The target is a transcriptional regulator of the ArsR family, from Actinomycetota.

Target sequence: MTSTGHTDPATGSGLVDAALRAMAHPRRRAMLRVVRDGERTARELAEAAGTSPPDASRHLKILREAGLLTVRAEKTSRLYRLDPIQMAEVRAVLDEFWDDRLAALKVAAESMAAERPAQQDTA

Starting minibinder: PIHDPEELAGALAERYKREVEELQGEPVEVDFDIDYPDEDEDEEYDDSEPTPFIVTIRDSNGRIVRLLATYVYDKKNGEVILLGVRRIR

In silico complex, binder last:
């Protein structure tokens, strides 16, 4: 009796595509870097990205719609945080291009370059 | 003073909250969200131009209210100035 291999379809691949598109903007990456360290307001993220609060608000909408951020209201403020589930989905896509063999090969090449013997004299 | 559009939306949501609580005589919880209609993700926008945005308010009674608000950003003073707001469907 062979087991039926039901592979999970690439559900949410459209959302991962949106996340990759959203991360292709330098201001949005600057915001993501800061929010990894804890919750932030839109104003704090605007400062981190070197942009105006209106511009940040637009970028934050894009990041949230891409699933990269969640937001909670606190009185009149909104606090943004990184969504670890969506980040894991993005990471999984990137990992297809970065496996342990590539990392090991890089380390070996760096070790060989650092330890390359000086040219030996045969005389 | 209000320094970003999200604070503006929060202030509008708080005003809605207080109005509902006054009418019903008991607390209500609200949440709010914002959207920028008809904007192209690839465009750069002039902050000094009037900017419409939609504030969606949801309350614990199950009501949904949508507001079309227009603001301008005063870069010199770092302030968001509300120019107008109206309820929409």
């Amino acid at each position: 009796m062979t087991s039926t291999g039901h592979t999970d379809p690439a559900t949410g691949s459209g959302l991962v595509d949106a996340a990759l598109r959203a991360m292709a903007h330098p201001r949005r990456r600057a915001m993501l870097r800061v929010v990894r360290d804890g919750e932030r307001t839109a104003r704090e993220l605007a400062e981190a990205a070197g942009t105006s609060p209106p511009d940040a608000s637009r970028h934050l909408k894009i990041l949230r719609e891409a699933g990269l951020l969640t937001v909670r209201a606190e009185k009149t403020s909104r606090l943004y945080r990184l969504d670890p589930i969506q980040m894991a989905e993005v990471r999984a896509v990137l990992d297809e291009f970065w496996d342990d063999r590539l990392a090991a090969l890089k380390v070996a090449a760096e070790s060989m370059a650092a330890e390359r013997p000086a040219q030996q004299d045969t005389a | 003073p209000i320094h970003d559009p999200e604070e503006l939306a929060g202030a509008l949501a708080e005003r809605y909250k207080r109005e509902v609580e006054e009418l019903q005589g008991e607390p209500v919880e609200v949440d709010f969200d914002i959207d920028y209609p008809d904007e192209d993700e690839d465009e750069e926008y002039d902050d000094s131009e009037p900017t419409p945005f939609i504030v969606t308010i949801r309350d614990s009674n199950g009501r949904i209210v949508r507001l079309l608000a227009t603001y301008v950003y005063d870069k010199k003073n770092g302030e968001v100035i509300l120019l107008g707001v109206r309820r929409i469907r």

All structures and outcomes here were predicted by computer, and none was measured.

## Variant 1

We begin with three binder mutations: proline 5 to leucine, glutamate 6 to aspartate and leucine 68 to glutamate. Together they scored above the start and became the incumbent, the design to build on. The shorter Asp6 kept the salt bridge to target Arg78 and the hydrogen bond to target Tyr80. Leu5 touched less of the target than proline had, and position 68 made no steady contact. Binder Tyr71 gained a hydrogen bond to target Arg58, but others were lost, so the cause was unclear.

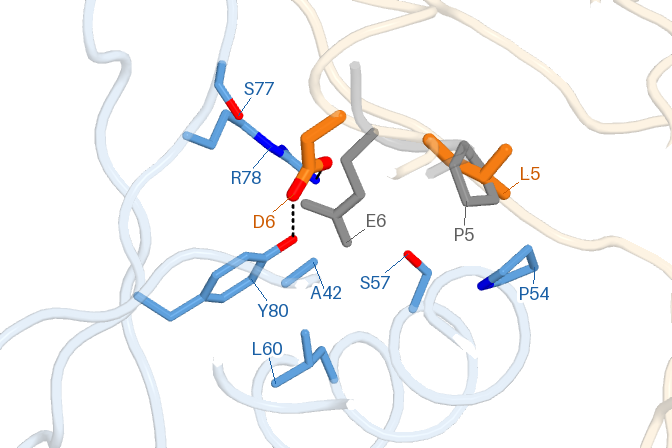
Glutamate 6 to aspartate and proline 5 to leucine (old side chains gray, new orange), with target Pro54, Arg78 and Tyr80 in blue. Throughout, dashed lines are the polar contacts of just the one model drawn; only those that persist from model to model count as bonds in the text.

## Variant 2

Glutamate 14 to lysine, phenylalanine 32 to histidine and isoleucine 34 to phenylalanine scored far below the incumbent. Phe32 had rested against target Arg78, whereas His32 only grazed it. The smaller, more polar ring may have covered arginine poorly, and a new backbone hydrogen bond from Phe34 to target Lys61 did not rescue the set.

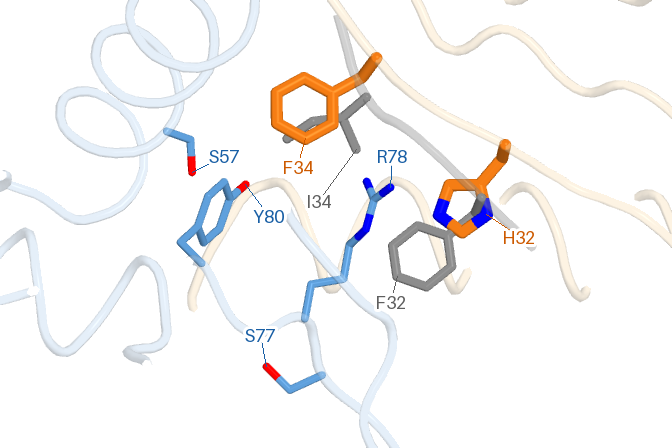
Isoleucine 34 to phenylalanine and phenylalanine 32 to histidine, with target Ser57 and Arg78.

## Variant 3

Aspartate 4 to histidine, leucine 5 to asparagine and aspartate 35 to tryptophan were predicted to be severely damaging. The binder could not be placed reliably. Asp4 had hydrogen-bonded to the backbone of target Arg43 and Asp35 had paired with target Lys61, so losing these acids may have mattered.

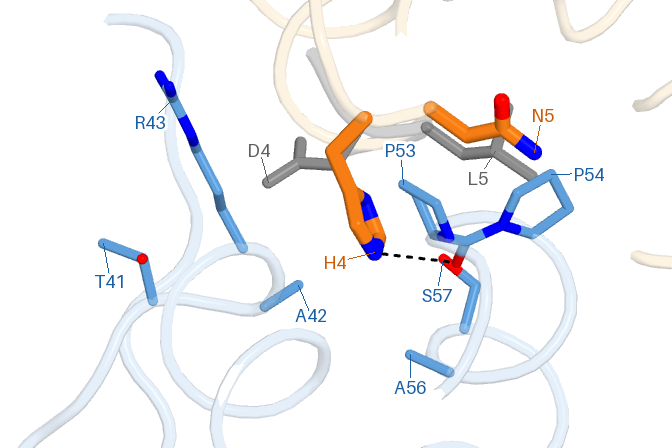
Aspartate 4 to histidine and leucine 5 to asparagine, with target Arg43 and Pro54.

## Variant 4

With aspartate 31 to serine and aspartate 33 to glutamate, the design was predicted to bind more weakly. Glu33 preserved the salt bridges to target Arg64 and Arg78, and Ser31 gave up only a glancing touch on target Ala73. The contacts offered little explanation.

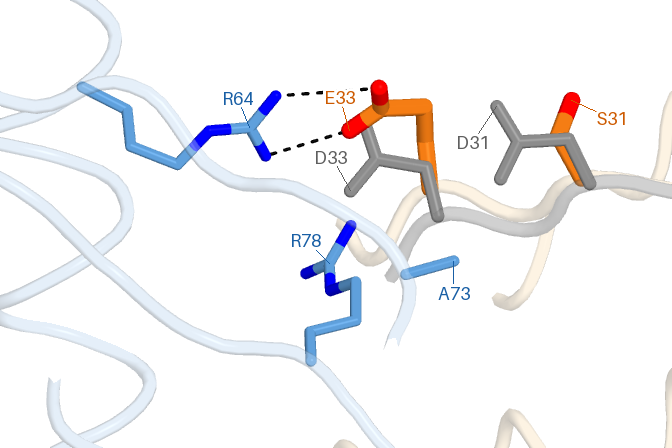
Aspartate 33 to glutamate and aspartate 31 to serine, with target Arg64, Ala73 and Arg78.

## Variant 5

Next came histidine 3 to valine, phenylalanine 32 to tyrosine and aspartate 47 to glutamate, which scored far below the incumbent. Val3 and Tyr32 kept their target partners, Arg43 and Arg78. Glu47 left target Pro54 and Arg58 for a hydrogen bond to Ser52, though the most visible change need not have been the costly one.

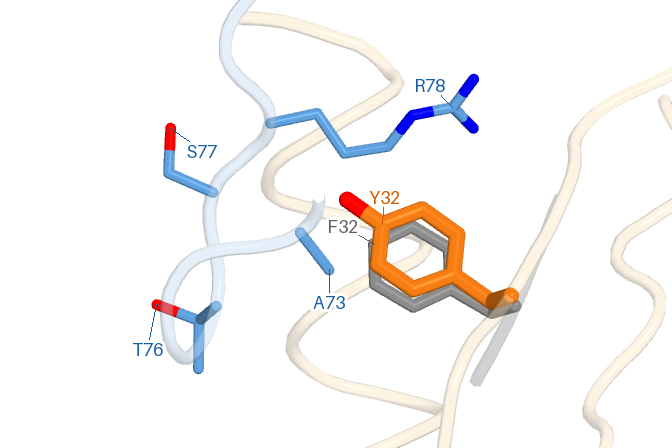
Phenylalanine 32 to tyrosine, with target Arg78.

## Variant 6

Tyrosine 36 to phenylalanine, tyrosine 45 to aspartate and tyrosine 73 to threonine were predicted to be damaging. Phe36 added contact with target Lys61, and Asp45 formed a salt bridge to target Arg58 but sat near the target's like-charged Asp55. Thr73 lost most of the ring's contact with target Ser52, Pro53 and Pro54. Repulsion or lost packing may have outweighed the gains.

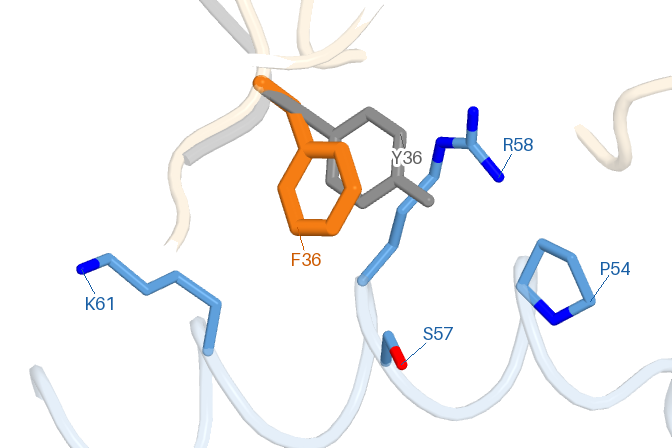
Tyrosine 36 to phenylalanine, with target Ser57, Arg58 and Lys61.

## Variant 7

A design carrying aspartate 33 to tyrosine, glutamate 41 to tryptophan and tyrosine 73 to leucine was predicted to bind far more weakly. Trp41 spread across target Asp55, Arg58, His59 and Ile62. However, position 33 lost its salt bridges to target Arg64 and Arg78, and binder Asp6 and Asp35 lost theirs too. Extra packing apparently could not replace charge pairing.

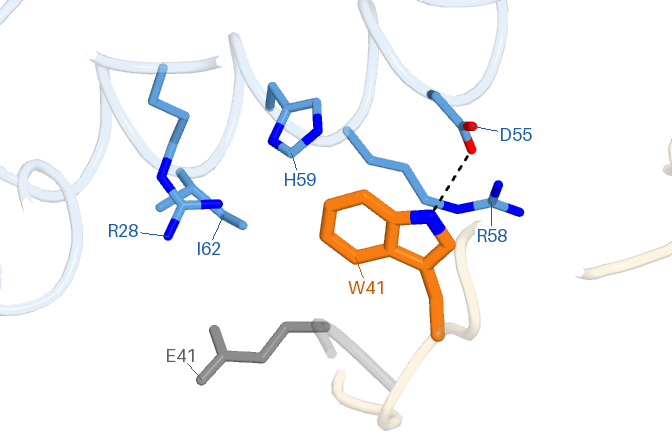
Glutamate 41 to tryptophan, with the old binder overlaid on the new pose beside target Asp55, Arg58 and Ile62.

## Variant 8

Phenylalanine 32 to valine, aspartate 35 to glycine and glutamate 44 to methionine scored far below the incumbent, with no trustworthy complex to inspect. The original residues had engaged target Arg78, Lys61 and Arg27, respectively. Besides losing those partners, the binder may have suffered from a flexible glycine in its first strand.

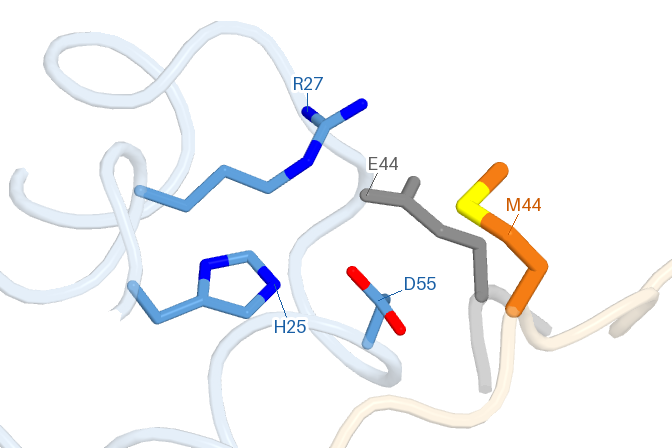
Glutamate 44 to methionine, with target Arg27 and Asp55.

## Variant 9

Aspartate 6 to glutamine, paired with tyrosine 45 to phenylalanine, was predicted to be highly damaging, and the binding geometry was uncertain. Neutral glutamine could not reproduce Asp6's salt bridge to target Arg78. That is a plausible cause, although Tyr45, which had lain against target Arg58, also lost its hydroxyl.

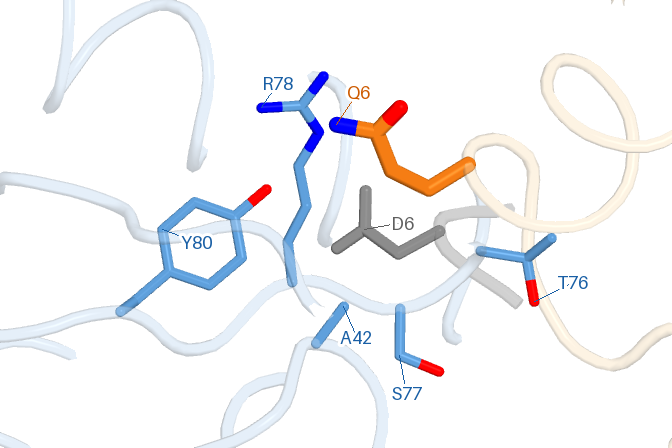
Aspartate 6 to glutamine, with target Arg78 and Tyr80.

## Variant 10

Tyrosine 45 to asparagine and aspartate 47 to glutamate scored far below the incumbent. Asn45 only brushed target Arg58, where the ring had packed. That arginine also lost its salt bridges to binder positions 39 and 47 and its hydrogen bond to binder Tyr71, suggesting that the cluster around it mattered.

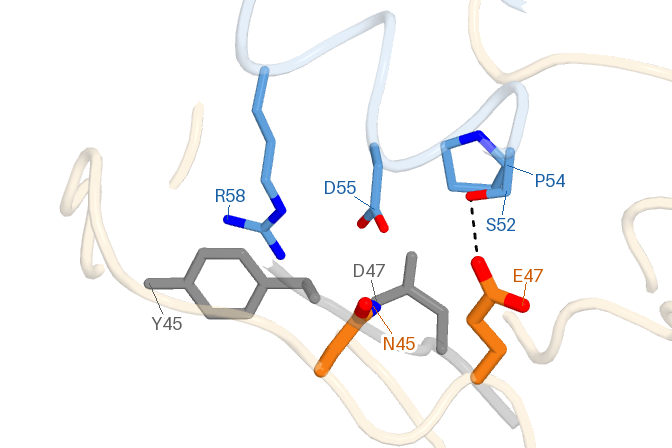
Aspartate 47 to glutamate and tyrosine 45 to asparagine, with target Ser52, Asp55 and Arg58.

## Variant 11

After aspartate 6 to tryptophan, aspartate 31 to methionine and phenylalanine 32 to serine, the design was predicted to bind much more weakly. No dependable arrangement emerged. Asp6 and Phe32 had both held target Arg78, so removing the charge and the ring together probably left it poorly supported.

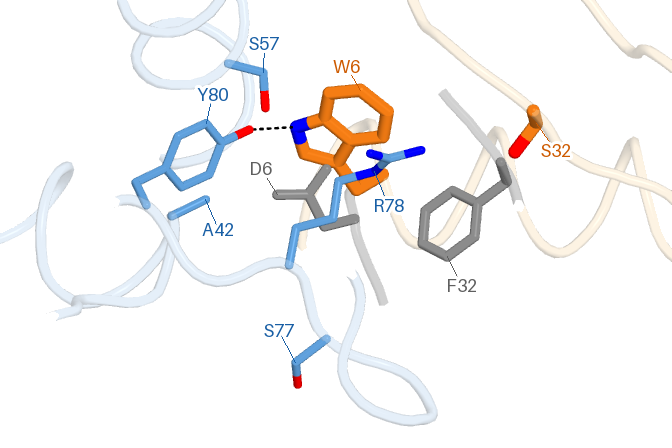
Aspartate 6 to tryptophan and phenylalanine 32 to serine, with target Arg78 and Tyr80.

## Variant 12

Histidine 3 to isoleucine, glycine 10 to alanine and glutamate 79 to aspartate were predicted to be severely damaging, leaving the binder's placement unresolved. His3 had leaned on target Arg43, Gly10 had skimmed target Thr76, and Glu79 had no steady partner. These modest contacts did not explain so large a drop.

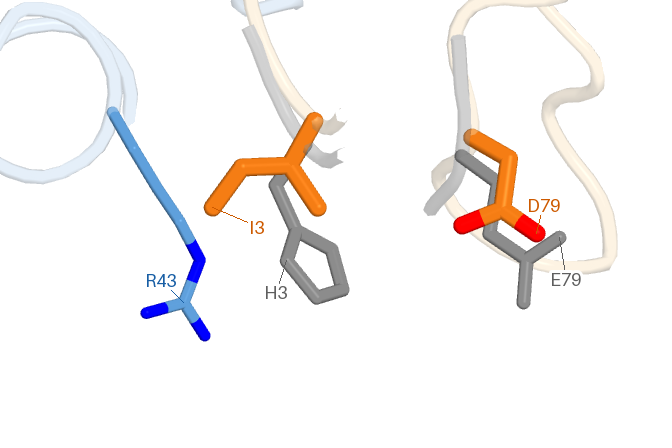
Histidine 3 to isoleucine and glutamate 79 to aspartate, with target Arg43.

## Variant 13

Aspartate 35 to glutamate and glutamate 44 to aspartate scored far below the incumbent. Both preserved charge, and Asp44 still paired with target Arg27, but Glu35 lost the salt bridge to target Lys61. Side-chain length may therefore matter at this strand position.

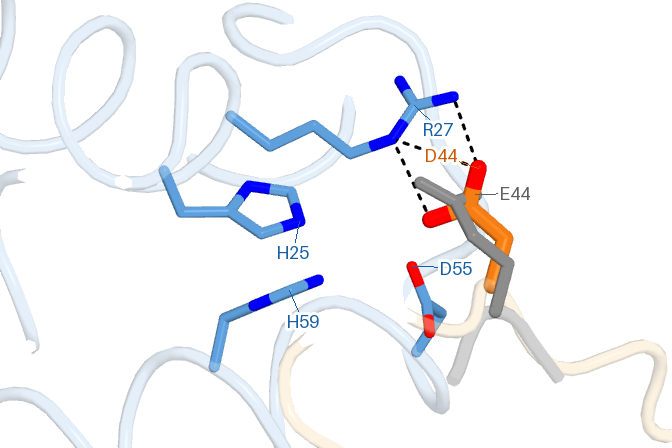
Glutamate 44 to aspartate, with target Arg27 and Asp55.

## Variant 14

The combination of aspartate 31 to asparagine, aspartate 35 to glutamine and glutamate 41 to phenylalanine was predicted to be damaging. Gln35 hardly reached target Lys61, and Phe41 lost contact with target Ile62. Binder Asp33 picked up the lysine, perhaps cushioning the loss.

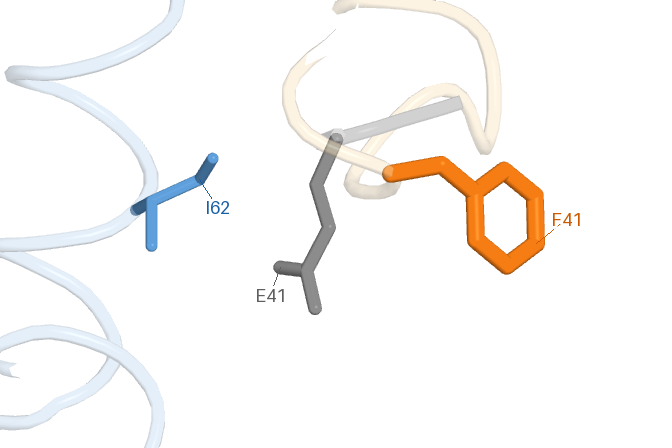
Glutamate 41 to phenylalanine, with target Ile62.

## Variant 15

Histidine 3 to arginine, tyrosine 36 to phenylalanine and glutamate 39 to aspartate were predicted to be advantageous, and all three entered the incumbent. Arg3 stayed against target Arg43 despite their like charges, while Asp39 kept the salt bridge to target Arg58 and added packing. Target Lys61 gained contact with binder Phe36, a salt bridge from Asp33 and a backbone hydrogen bond from Ile34. Those gains may have helped, but they had also appeared in variant 6, so they guaranteed nothing.

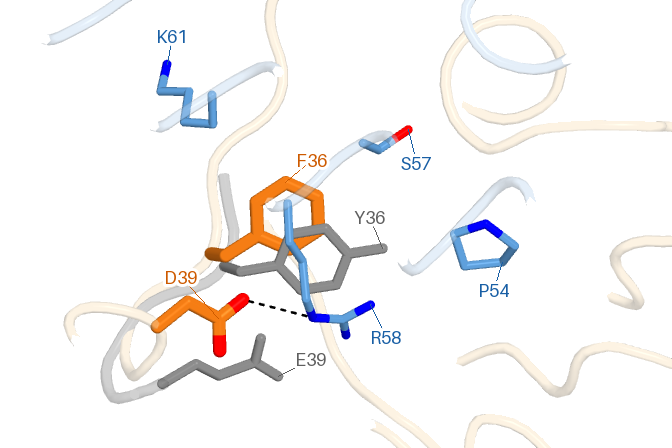
Tyrosine 36 to phenylalanine and glutamate 39 to aspartate, with target Arg58 and Lys61.

## Variant 16

Aspartate 33 to methionine and glutamate 44 to isoleucine scored below the new incumbent. Met33 gave up salt bridges to target Lys61, Arg64 and Arg78, and Ile44 lost the one to target Arg27. Hydrophobic side chains seemed poor substitutes for acids facing these basic residues.

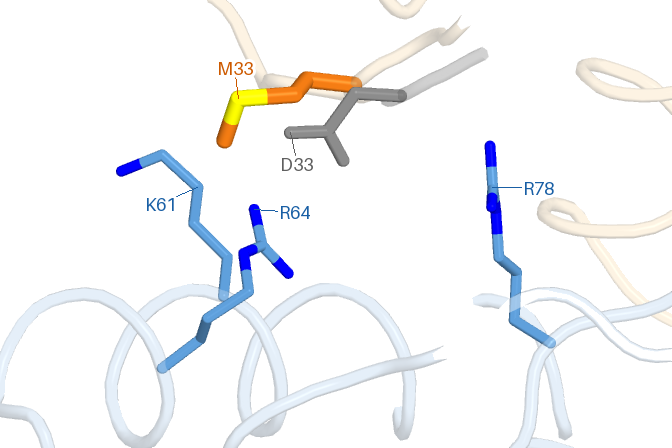
Aspartate 33 to methionine, with target Lys61, Arg64 and Arg78.

## Variant 17

Glutamate 43 to aspartate and aspartate 47 to glutamate were predicted to be tolerated, scoring about level, and were not kept. Position 43 had no steady contact either way. Glu47 held target Ser52 but released Pro54 and Arg58. This hints that the accompanying mutations drove the losses in variants 5 and 10, although the incumbent had since changed.

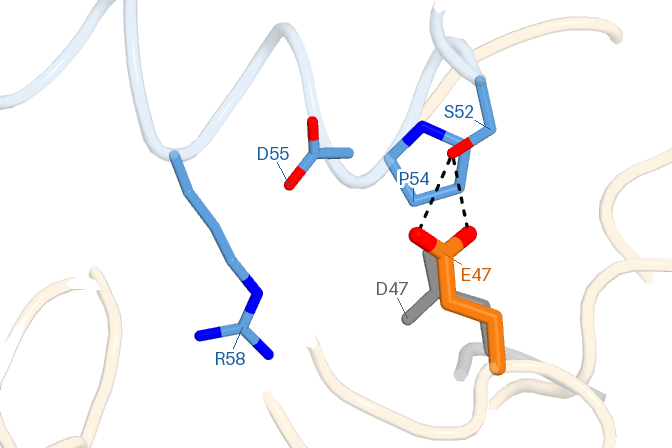
Aspartate 47 to glutamate, with target Ser52, Pro54 and Arg58.

## Variant 18

With glutamine 24 to asparagine and phenylalanine 32 to tryptophan, the design was predicted to bind more tightly, and both were kept. Position 24 had no steady target contact before or after, while Trp32 lay against target Arg78 as phenylalanine had. Its broader ring may suit arginine's flat, charged end better, though neither mutation was tested alone.

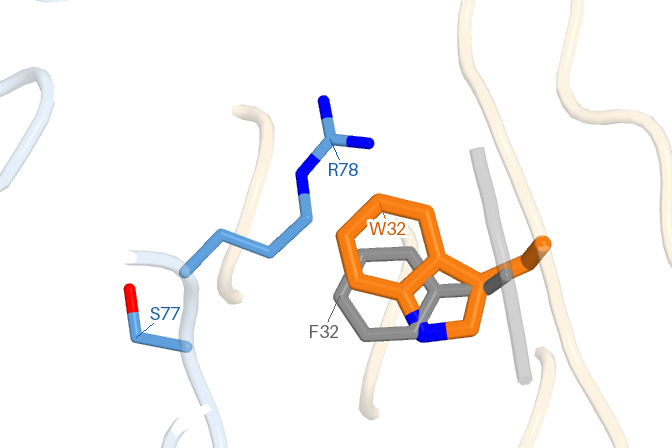
Phenylalanine 32 to tryptophan, with target Ser77 and Arg78.

## What the predictions favored

Variant 18 was the best overall and scored far above the start, carrying the mutations of variants 1, 15 and 18.

Final sequence: PIRDLDELAGALAERYKREVEELNGEPVEVDWDIDFPDDDEDEEYDDSEPTPFIVTIRDSNGRIVRLEATYVYDKKNGEVILLGVRRIR

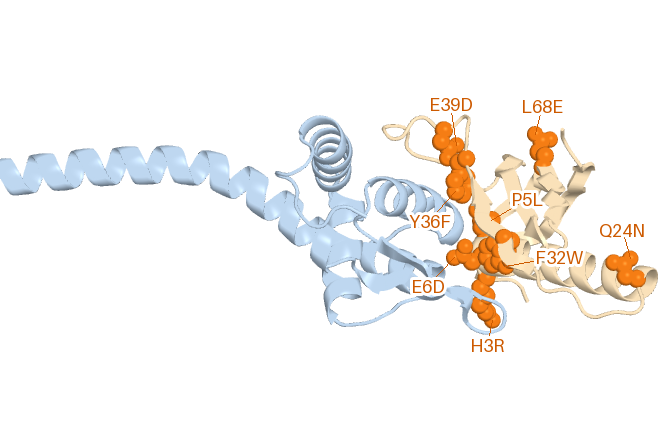
The final complex, with the target pale blue, the binder pale orange and side chains that differ from the start as orange spheres.

The predictions favored meeting this target's basic residues with short acids and aromatic rings. On the binder, that meant Asp6 for target Arg78 and Tyr80, Asp33 for target Lys61, Arg64 and Arg78, Asp35 for target Lys61, and Asp39 for target Arg58. Position 47 accepted either acid in one setting. The favored binder rings were Trp32 on target Arg78, Phe36 and Tyr45 around target Arg58, and Tyr71 and Tyr73 over target Pro54.

Because mutations always came in groups, the advice for each position remains an inference. With that caution, the predictions disfavored neutralizing binder positions 6, 33 or 35, lengthening the acids at 33 or 35, trading the loop acids at 41 and 44 for hydrophobic residues, and putting smaller side chains in place of the rings at 32, 45 or 73.